The starting design was a 123-residue nanobody (VHH) that lay with its CDR2 and CDR3 loops against helices and adjoining strands of the target, a bacterial DUF402 domain-containing protein.

Target sequence: MEHLKIYRKRMIPDECILLKDDIILEKTDDIIVTKWNTLKPRRDFHHGYSCYFLKLGYKVSKFYREDNSLLYWYCDIVDYSYCEAENTLIVTDLLADVVIYPDGYLKVLDLNELAVAIEQTLCEPHIITQALRKLDSLLNLIYDDKFDTLSSYIEKWVEK

Starting binder sequence: EVQLVESGGGLVQAGGSLRLSCAASGFTVSDYYMGWYRQAPGKQRVVVASILTLDVTVYSNSVKGRFTISRDNAKNTVYLQMNSLKPEDTAVYYCAKIESLVSYLFDDGGFYWGQGTQVTVSS

Predicted structure:
């Protein structure tokens, strides 16, 4: 049985990285849950869990410090592409991110990168509109107290 | 034909317990998102508890620690165990079959409802 390969693709900077050390905990047609350690030594975060919501276009991650304290929840707006022949999932970052801190403070990141992408014609306009629509939908879920529906896919594994 | 039949409602004193059942036919409960919703008089129908894929359970804040959603795949039945009942739990309780996570999160019309069962919690 071939293992699923997951690549993280970014447009700014242009890169595509195999997440070779990530451990797949669960996989369905709708979601994938992974457990991971940082690719390189870092001072801020050490390890975490991610859930890929394949039909929603979100990647939700729980980030931990080395002492196993919660750093934050990090939500990526993404596009998913699956190649069955190579059993490969490409996860493309759509420039916008949402961070939820332990005290509940919420921050939307990288909106300036969307503006730069438009101004410098770095991607097709429909990519930007897709990112904005997905971001709006994610924020409304959080405002409506529905984030625990997403985070619960990770939390079932954290206590194990 | 999809059918959901709720049972187990009734009158109970505050602090008591009830177990609601939702017998499903026309589909397999383990293949879908299932939920319990309630509607108090003059209020909108709101989610109480849901059992999603991979047995992920989600509860409204007002019922956490008191209510438990579960399912019995052999009986094709979903349950809501309600403990420590309060007068504010008084409502008609509905079982729902939910087509997808998108339908659950965004309420896009992928719901099938049972007839409802009345729960009344007296002081």
């Amino acid at each position: 049985m071939e293992h699923l390969k997951i690549y993280r693709k970014r447009m700014i900077p242009d890169e595509c990285i195999l997440l070779k050390d990530d451990i797949i905990l669960e996989k369905t047609d709708d979601i994938i849950v992974t457990k991971w350690n940082t690719l390189k030594p870092r001072r801020d975060f050490h390890h975490g869990y991610s859930c890929y919501f394949l039909k929603l276009g979100y990647k939700v991650s729980k980030f931990y410090r080395e002492d196993n304290s919660l750093l934050y929840w990090y939500c990526d707006i993404v596009d998913y592409s699956y190649c069955e022949a190579e059993n490969t999932l490409i996860v493309t970052d759509l420039l916008a991110d949402v961070v939820i801190y332990p005290d509940g403070y919420l921050k939307v990141l990288d909106l300036n990168e969307l503006a730069v992408a438009i101004e410098q014609t770095l991607c097709e306009p429909h990519i930007i509109t897709q990112a904005l629509r997905k971001l709006d939908s994610l924020l409304n879920l959080i405002y409506d107290d529905k984030f625990d529906t997403l985070s619960s896919y990770i939390e079932k594994w954290v206590e194990k | 034909e999809v059918q959901l039949v709720e049972s187990g409602g009734g009158l109970v004193q505050a602090g008591g317990s009830l177990r609601l059942s939702c017998a499903a036919s026309g589909f397999t409960v383990s293949d879908y998102y299932m939920g319990w919703y309630r509607q108090a008089p003059g209020k909108q129908r709101v989610v109480v508890a849901s059992i999603l894929t991979l047995d992920v359970t989600v509860y409204s804040n007002s019922v956490k620690g008191r209510f438990t959603i579960s399912r019995d795949n052999a009986k094709n039945t979903v349950y809501l165990q309600m403990n420590s009942l309060k007068p504010e739990d008084t409502a008609v309780y509905y079982c729902a079959k939910i087509e997808s996570l998108v339908s659950y999160l965004f309420d896009d019309g992928g719901f099938y409802w049972g007839q409802g069962t009345q729960v009344t919690v007296s002081s």

All structures and outcomes were computed, and none was confirmed by experiment. Numbering is sequential along each chain and follows no antibody scheme.

In CDR2, L52, L54 and V56 surrounded target Y153, to which T53 was hydrogen-bonded, and V58 rested on target T149. In CDR3, L101, L105 and F106 covered a nonpolar patch formed by target F53, L56 and L141, while Y104 leaned on target T149. Framework K64 made a salt bridge with target D148. Each variant was built on the running best, initially this design.

If tested, T53S+T57L+L105I was expected to come out behind the running best. S53 kept the hydrogen bond to target Y153, and position 57 stayed peripheral. I105 lost both its packing and its backbone hydrogen bond with target K146, and binder L52 and F106 also lost packing. New hydrogen bonds to target D30 and D145 apparently did not compensate. Branching near the backbone may have hindered I105, but that change was not isolated.

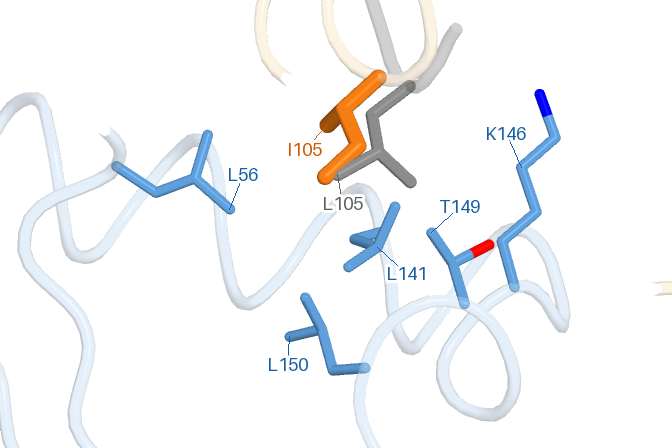
Binder L105I beside target L56, L141, K146 and T149, with the old side chain gray, the new one orange and target residues blue. Throughout, dashed lines are the polar contacts of just the one model drawn; only those that persist from model to model count as bonds in the text.

In the L52Y+T53F+V58R variant, predicted binding was far weaker than in the running best. The original residues had met target Y153 and T149, whereas the variant could not be placed reliably. The larger side chains may have crowded this surface, and phenylalanine lacks threonine's hydrogen-bonding hydroxyl.

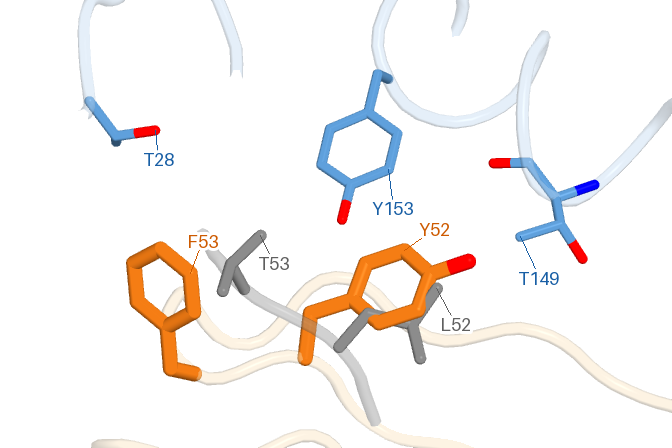
Binder T53F and L52Y, laid onto the earlier pose, near target T28, T149 and Y153.

With T57Q in place, the binder was predicted to roughly match the running best. Threonine and glutamine both only grazed target S152, suggesting that this position contributed little. The change was not kept.

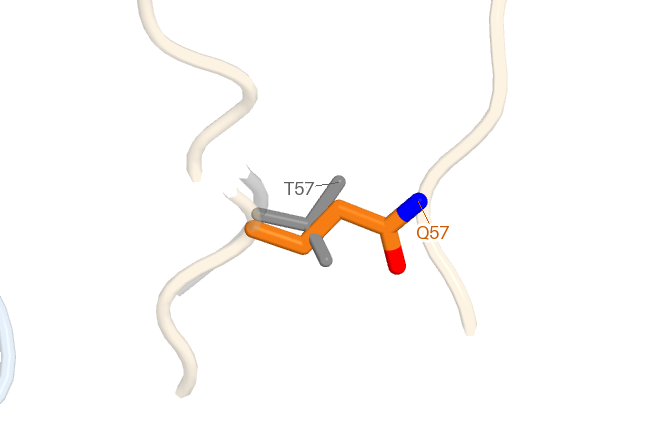
Binder T57Q, with no target residue close enough to be drawn.

Following V58N+Y104E+L105D, the modelled complex was far less stable, and its arrangement was uncertain. All three original residues had touched target T149, and L105 had also reached target L56 and L141. Polar and charged groups are costly to bury, which probably disfavored them here.

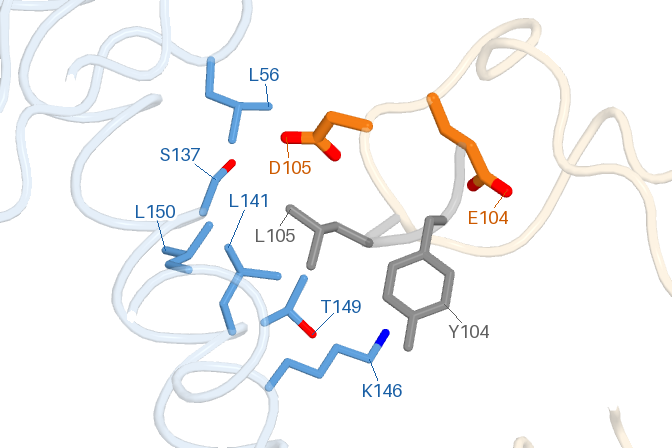
Binder L105D and Y104E, laid onto the earlier pose, near target L56, L141, K146 and T149.

Swapping in L101I left a weaker predicted binder. Isoleucine sat against target F53 and L56 as leucine had, and binder Y33 even gained a hydrogen bond to target Y153. The contacts did not explain the decline.

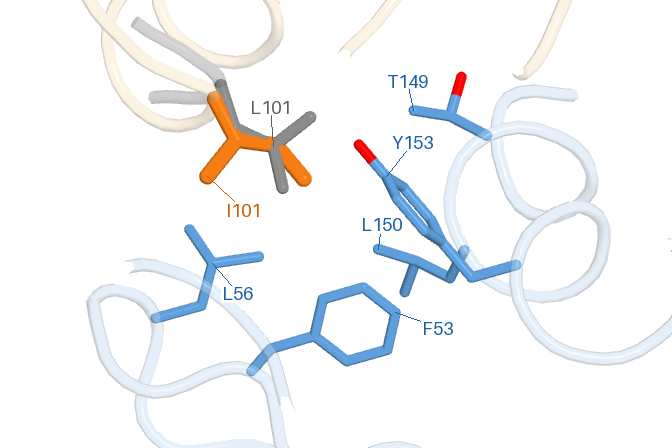
Binder L101I beside target F53, L56 and Y153.

V56I+S100G+F106L was expected to fall behind the running best if tested. I56 preserved contact with target S152 and Y153, and position 100 still had no lasting partner. Where F106 had covered target S137 and L141, L106 met target L56 instead. Binder Y33 replaced T53 in hydrogen bonding to target Y153, and L54 left target T28 and I31. Loss of the aromatic ring or added flexibility from glycine may have loosened the fit.

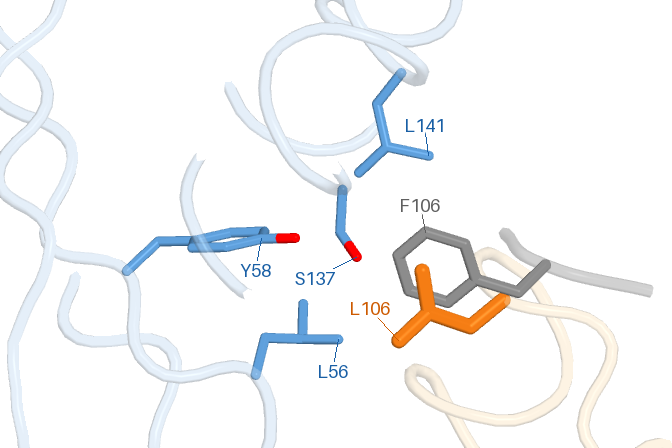
Binder F106L among target L56, Y58, S137 and L141.

In the Y33R variant, the computed association was far weaker than in the running best. This CDR1 tyrosine had only brushed target D30 and Y153, yet with arginine no dependable placement emerged. Such light contacts did not account for the loss, and the nearby aspartate was evidently not enough to favor a positive charge.

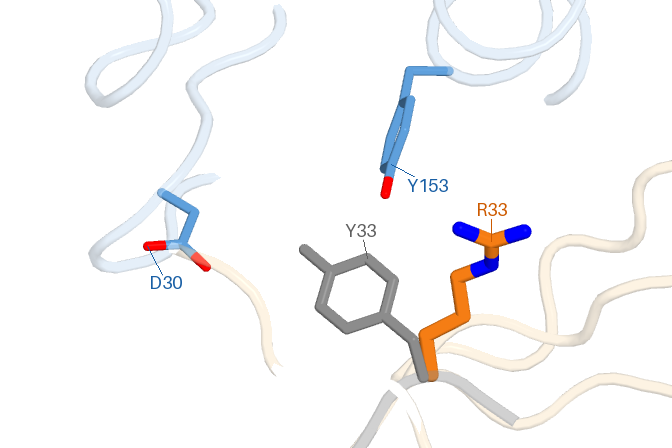
Binder Y33R, laid onto the earlier pose, near target D30 and Y153.

With Y104S in place, the binder was predicted to underperform the running best by a wide margin. Tyrosine had rested on target T149, while the serine variant had no well-defined position on the target. Serine may have offered too little nonpolar surface to support this part of CDR3.

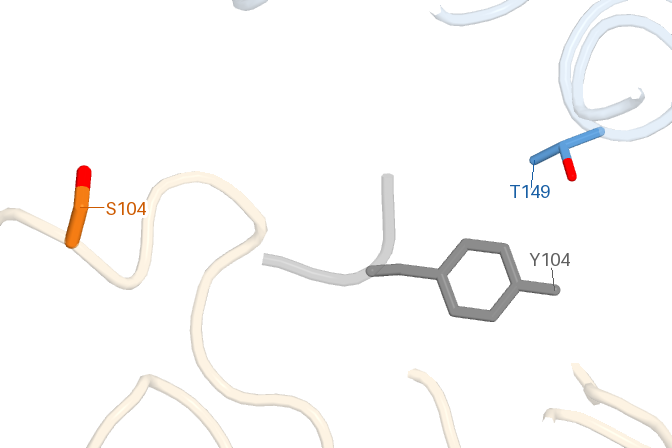
Binder Y104S, laid onto the earlier pose, near target T149.

Following L54F+V58L+V102L, the complex was computed to be much less stable, with no trustworthy geometry. L54 had nestled among target E26, T28, I31 and Y153, V58 had met target T149, and V102 had been marginal. Each replacement was still hydrophobic but larger, so crowding was a plausible cause.

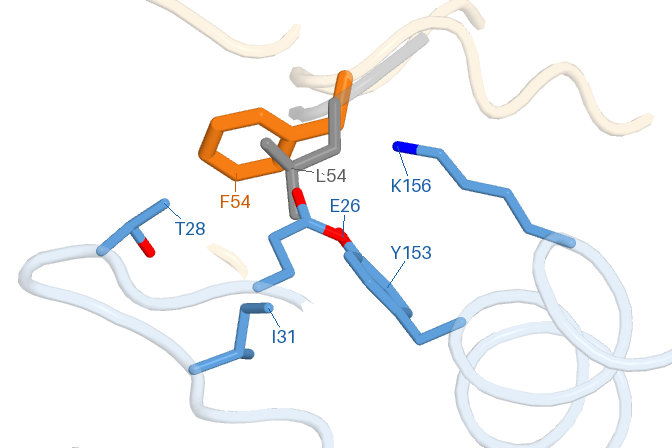
Binder L54F near target E26, T28, I31, Y153 and K156.

Swapping in L52I made the nanobody a far weaker predicted binder. Leucine had lain against target Y153, but the isoleucine variant could not be positioned with confidence. Because these residues are isomers, the result suggested that side-chain shape mattered here beyond hydrophobicity alone.

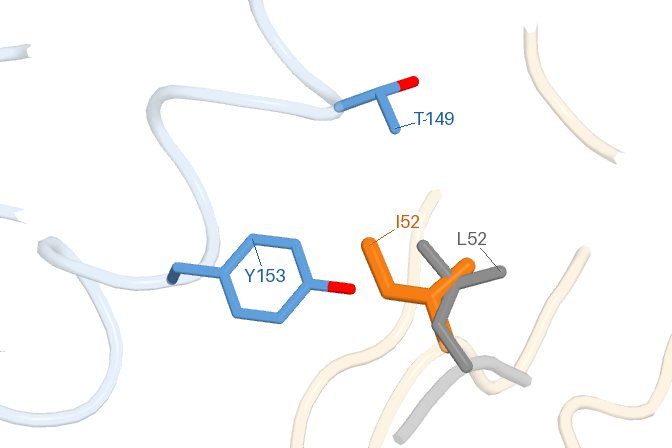
Binder L52I near target T149 and Y153.

In a test, Y33S+L101Y+F106L would be expected to trail far behind the running best. L101 had contacted target F53 and L56, and F106 target S137 and L141, but the new contacts could not be assigned reliably. A bulkier, hydroxyl-bearing residue at 101 and a smaller one at 106 may have fitted the patch poorly, although Y33S could also have contributed.

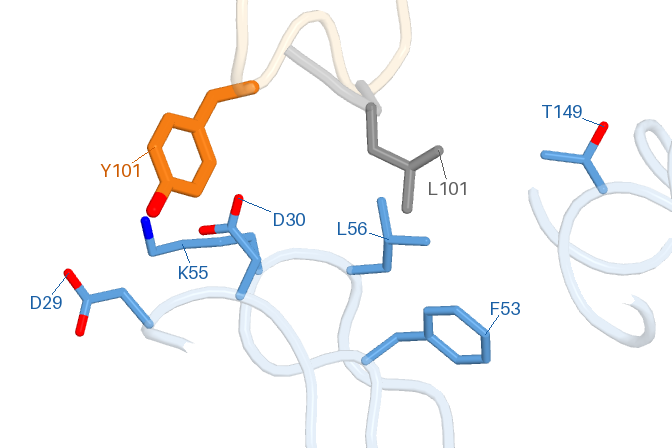
Binder L101Y, laid onto the earlier pose, near target D30, F53, K55 and L56.

In the V102E variant, predicted binding was stronger than in the running best. Valine had only skimmed target K55 and L56, whereas glutamate settled against target L56, although binder L105 lost its packing with target L56 and L141. Glutamate's methylene groups may have supplied reach, and its charge may have suited target K55, though no salt bridge was seen. This variant became the running best.

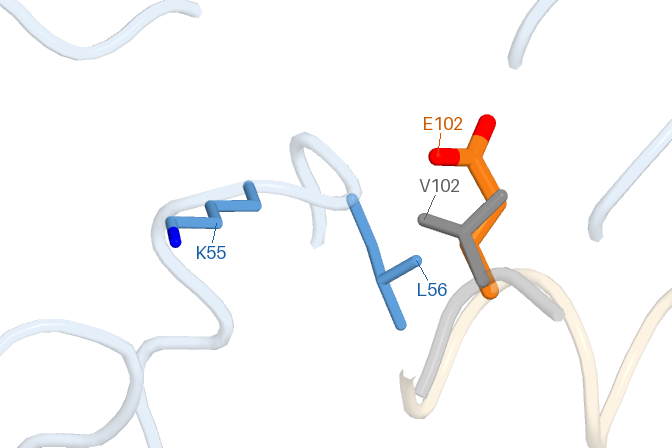
Binder V102E beside target K55 and L56.

With Y104Q in place, the modelled binder fell far short of the running best. Tyrosine's contact with target T149 gave way to an unresolved interface. Together with Y104S, this suggested that neither a short nor a longer polar side chain could replace the ring's hydrophobic bulk.

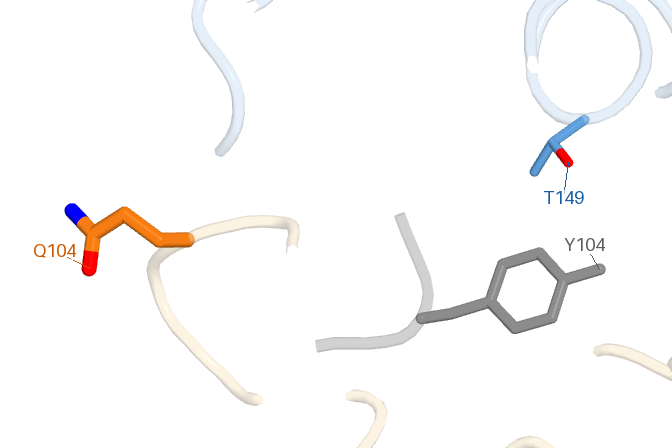
Binder Y104Q, laid onto the earlier pose, near target T149.

Following Y33P+T53S+Y104L, the predicted complex was more stable. P33 made no persistent target contact, S53 kept the hydrogen bond to target Y153, and position 104 exchanged packing on target T149 for a backbone hydrogen bond to target K146. Binder L105 regained target L141 and V58 reached target D148, while the K64 salt bridge disappeared. Leucine may have let CDR3 settle more favorably while retaining nonpolar bulk, but no single change could be credited. All three were carried forward with V102E as the running best.

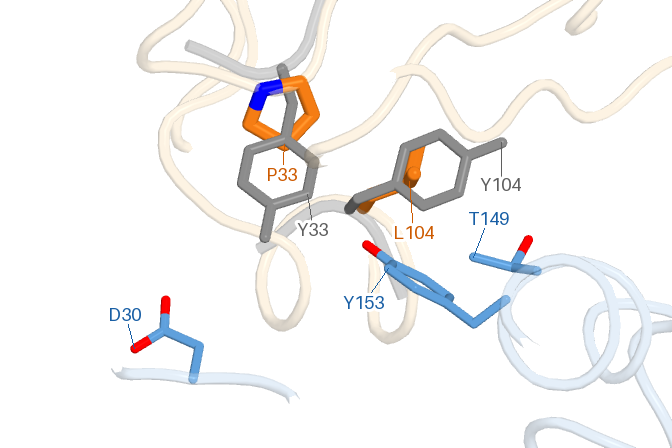
Binder Y104L and Y33P with target D30, T149 and Y153.

Swapping in L52F+S53D+L54H left a much weaker predicted binder, in a different pose. All three positions left target Y153: F52 met target D44 and Y101, D53 formed a salt bridge with target K107, and H54 engaged target D103 and Y105. The altered loop probably no longer suited its original site, and plausible contacts elsewhere did not make up for that.

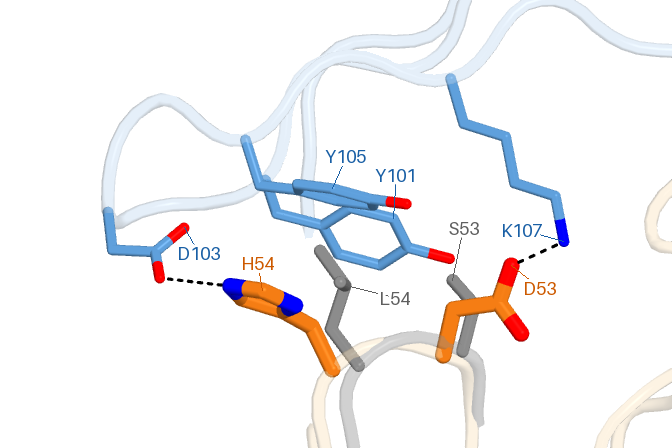
Binder L54H and S53D near target Y101, D103, Y105 and K107, with the old binder laid onto the new pose.

If tested, L52Y+L105Q+D107W was expected to come out far behind the running best. L52 had contacted target Y153, L105 had covered target L141 and T149, and D107 had formed a salt bridge with target K146. No credible placement was found for the variant. Crowding at 52, polarity at 105 and loss of charge at 107 were all possible causes.

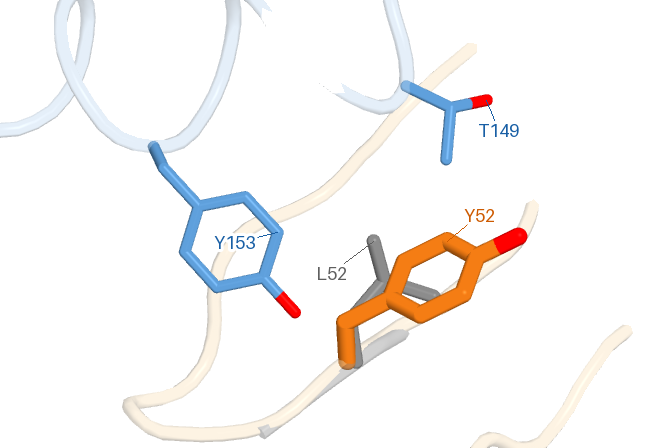
Binder L52Y, laid onto the earlier pose, near target T149 and Y153.

In the L54E variant, computed binding was weaker than in the running best. Leucine had packed against target E26, T28 and Y153. Glutamate hydrogen-bonded to target T28 and Y153 and kept the backbone bond to target K156, but brought its negative charge close to target D30. Binder S53 also lost its bond to target Y153. Repulsion and the cost of shedding water probably outweighed the new bonds.

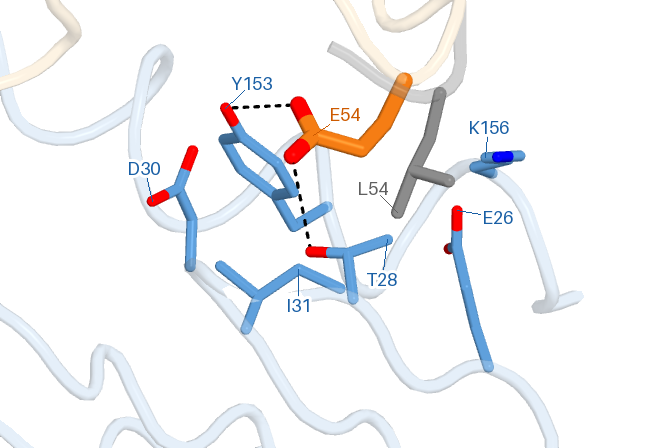
Binder L54E among target E26, T28, D30, Y153 and K156.

With L101F+L104V+L105V in place, the binder was predicted to underperform the running best. F101 added contact with target T149 and Y153, but neither valine kept its backbone hydrogen bond to target K146, and V105 met target L56 in place of L141 and T149. Binder L54 also lost its bond to target K156. Gains elsewhere, including the restored K64 salt bridge, were apparently insufficient. The shorter, β-branched valines may have distorted CDR3, though their effect was not separated from that of F101.

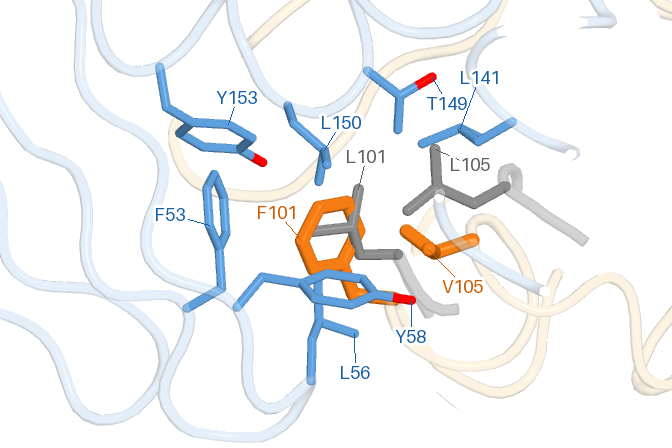
Binder L101F and L105V near target F53, L56, L141, T149 and Y153.

The best design overall carried Y33P+T53S+V102E+Y104L. It was predicted to bind far better than the starting design, through a confidently modelled interface.

Final binder sequence: EVQLVESGGGLVQAGGSLRLSCAASGFTVSDYPMGWYRQAPGKQRVVVASILSLDVTVYSNSVKGRFTISRDNAKNTVYLQMNSLKPEDTAVYYCAKIESLESLLFDDGGFYWGQGTQVTVSS

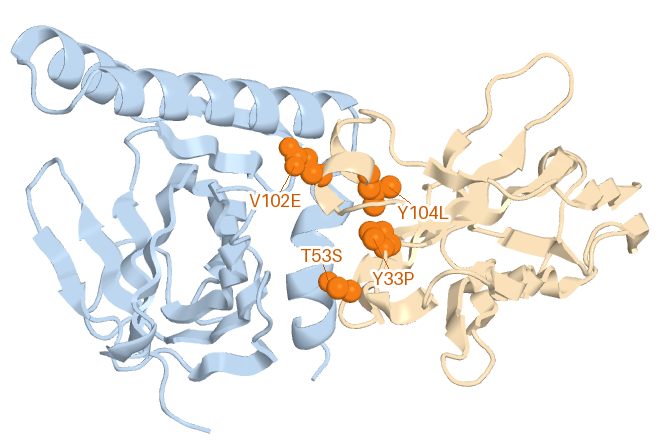
The whole final complex, with the target pale blue, the binder pale orange and side chains that differ from the start as orange spheres.

The predictions favored a binder that held two neighboring surfaces. Around target Y153, they favored leucines at CDR2 positions 52 and 54, a small hydroxyl-bearing residue at 53, and the original valines at 56 and 58. Over target F53, L56 and L141, they favored CDR3 L101, L105 and F106, with glutamate at 102 on the rim. Binder position 104 did best with a sizeable, largely nonpolar residue, leucine or tyrosine. In the best design, target K146 was held by backbone hydrogen bonds with L104 and L105 and a salt bridge with D107. The preferences at 53, 56, 58 and 105 to 107, like the value of P33 and L104, rested on combined changes and were less certain.

Single changes argued against isoleucine at binder positions 52 and 101, glutamate at 54, arginine at 33, and serine or glutamine at 104. More tentatively, the predictions disfavored aromatic bulk at 52 to 54, polar or β-branched residues at 105, and removal of the ring at 106.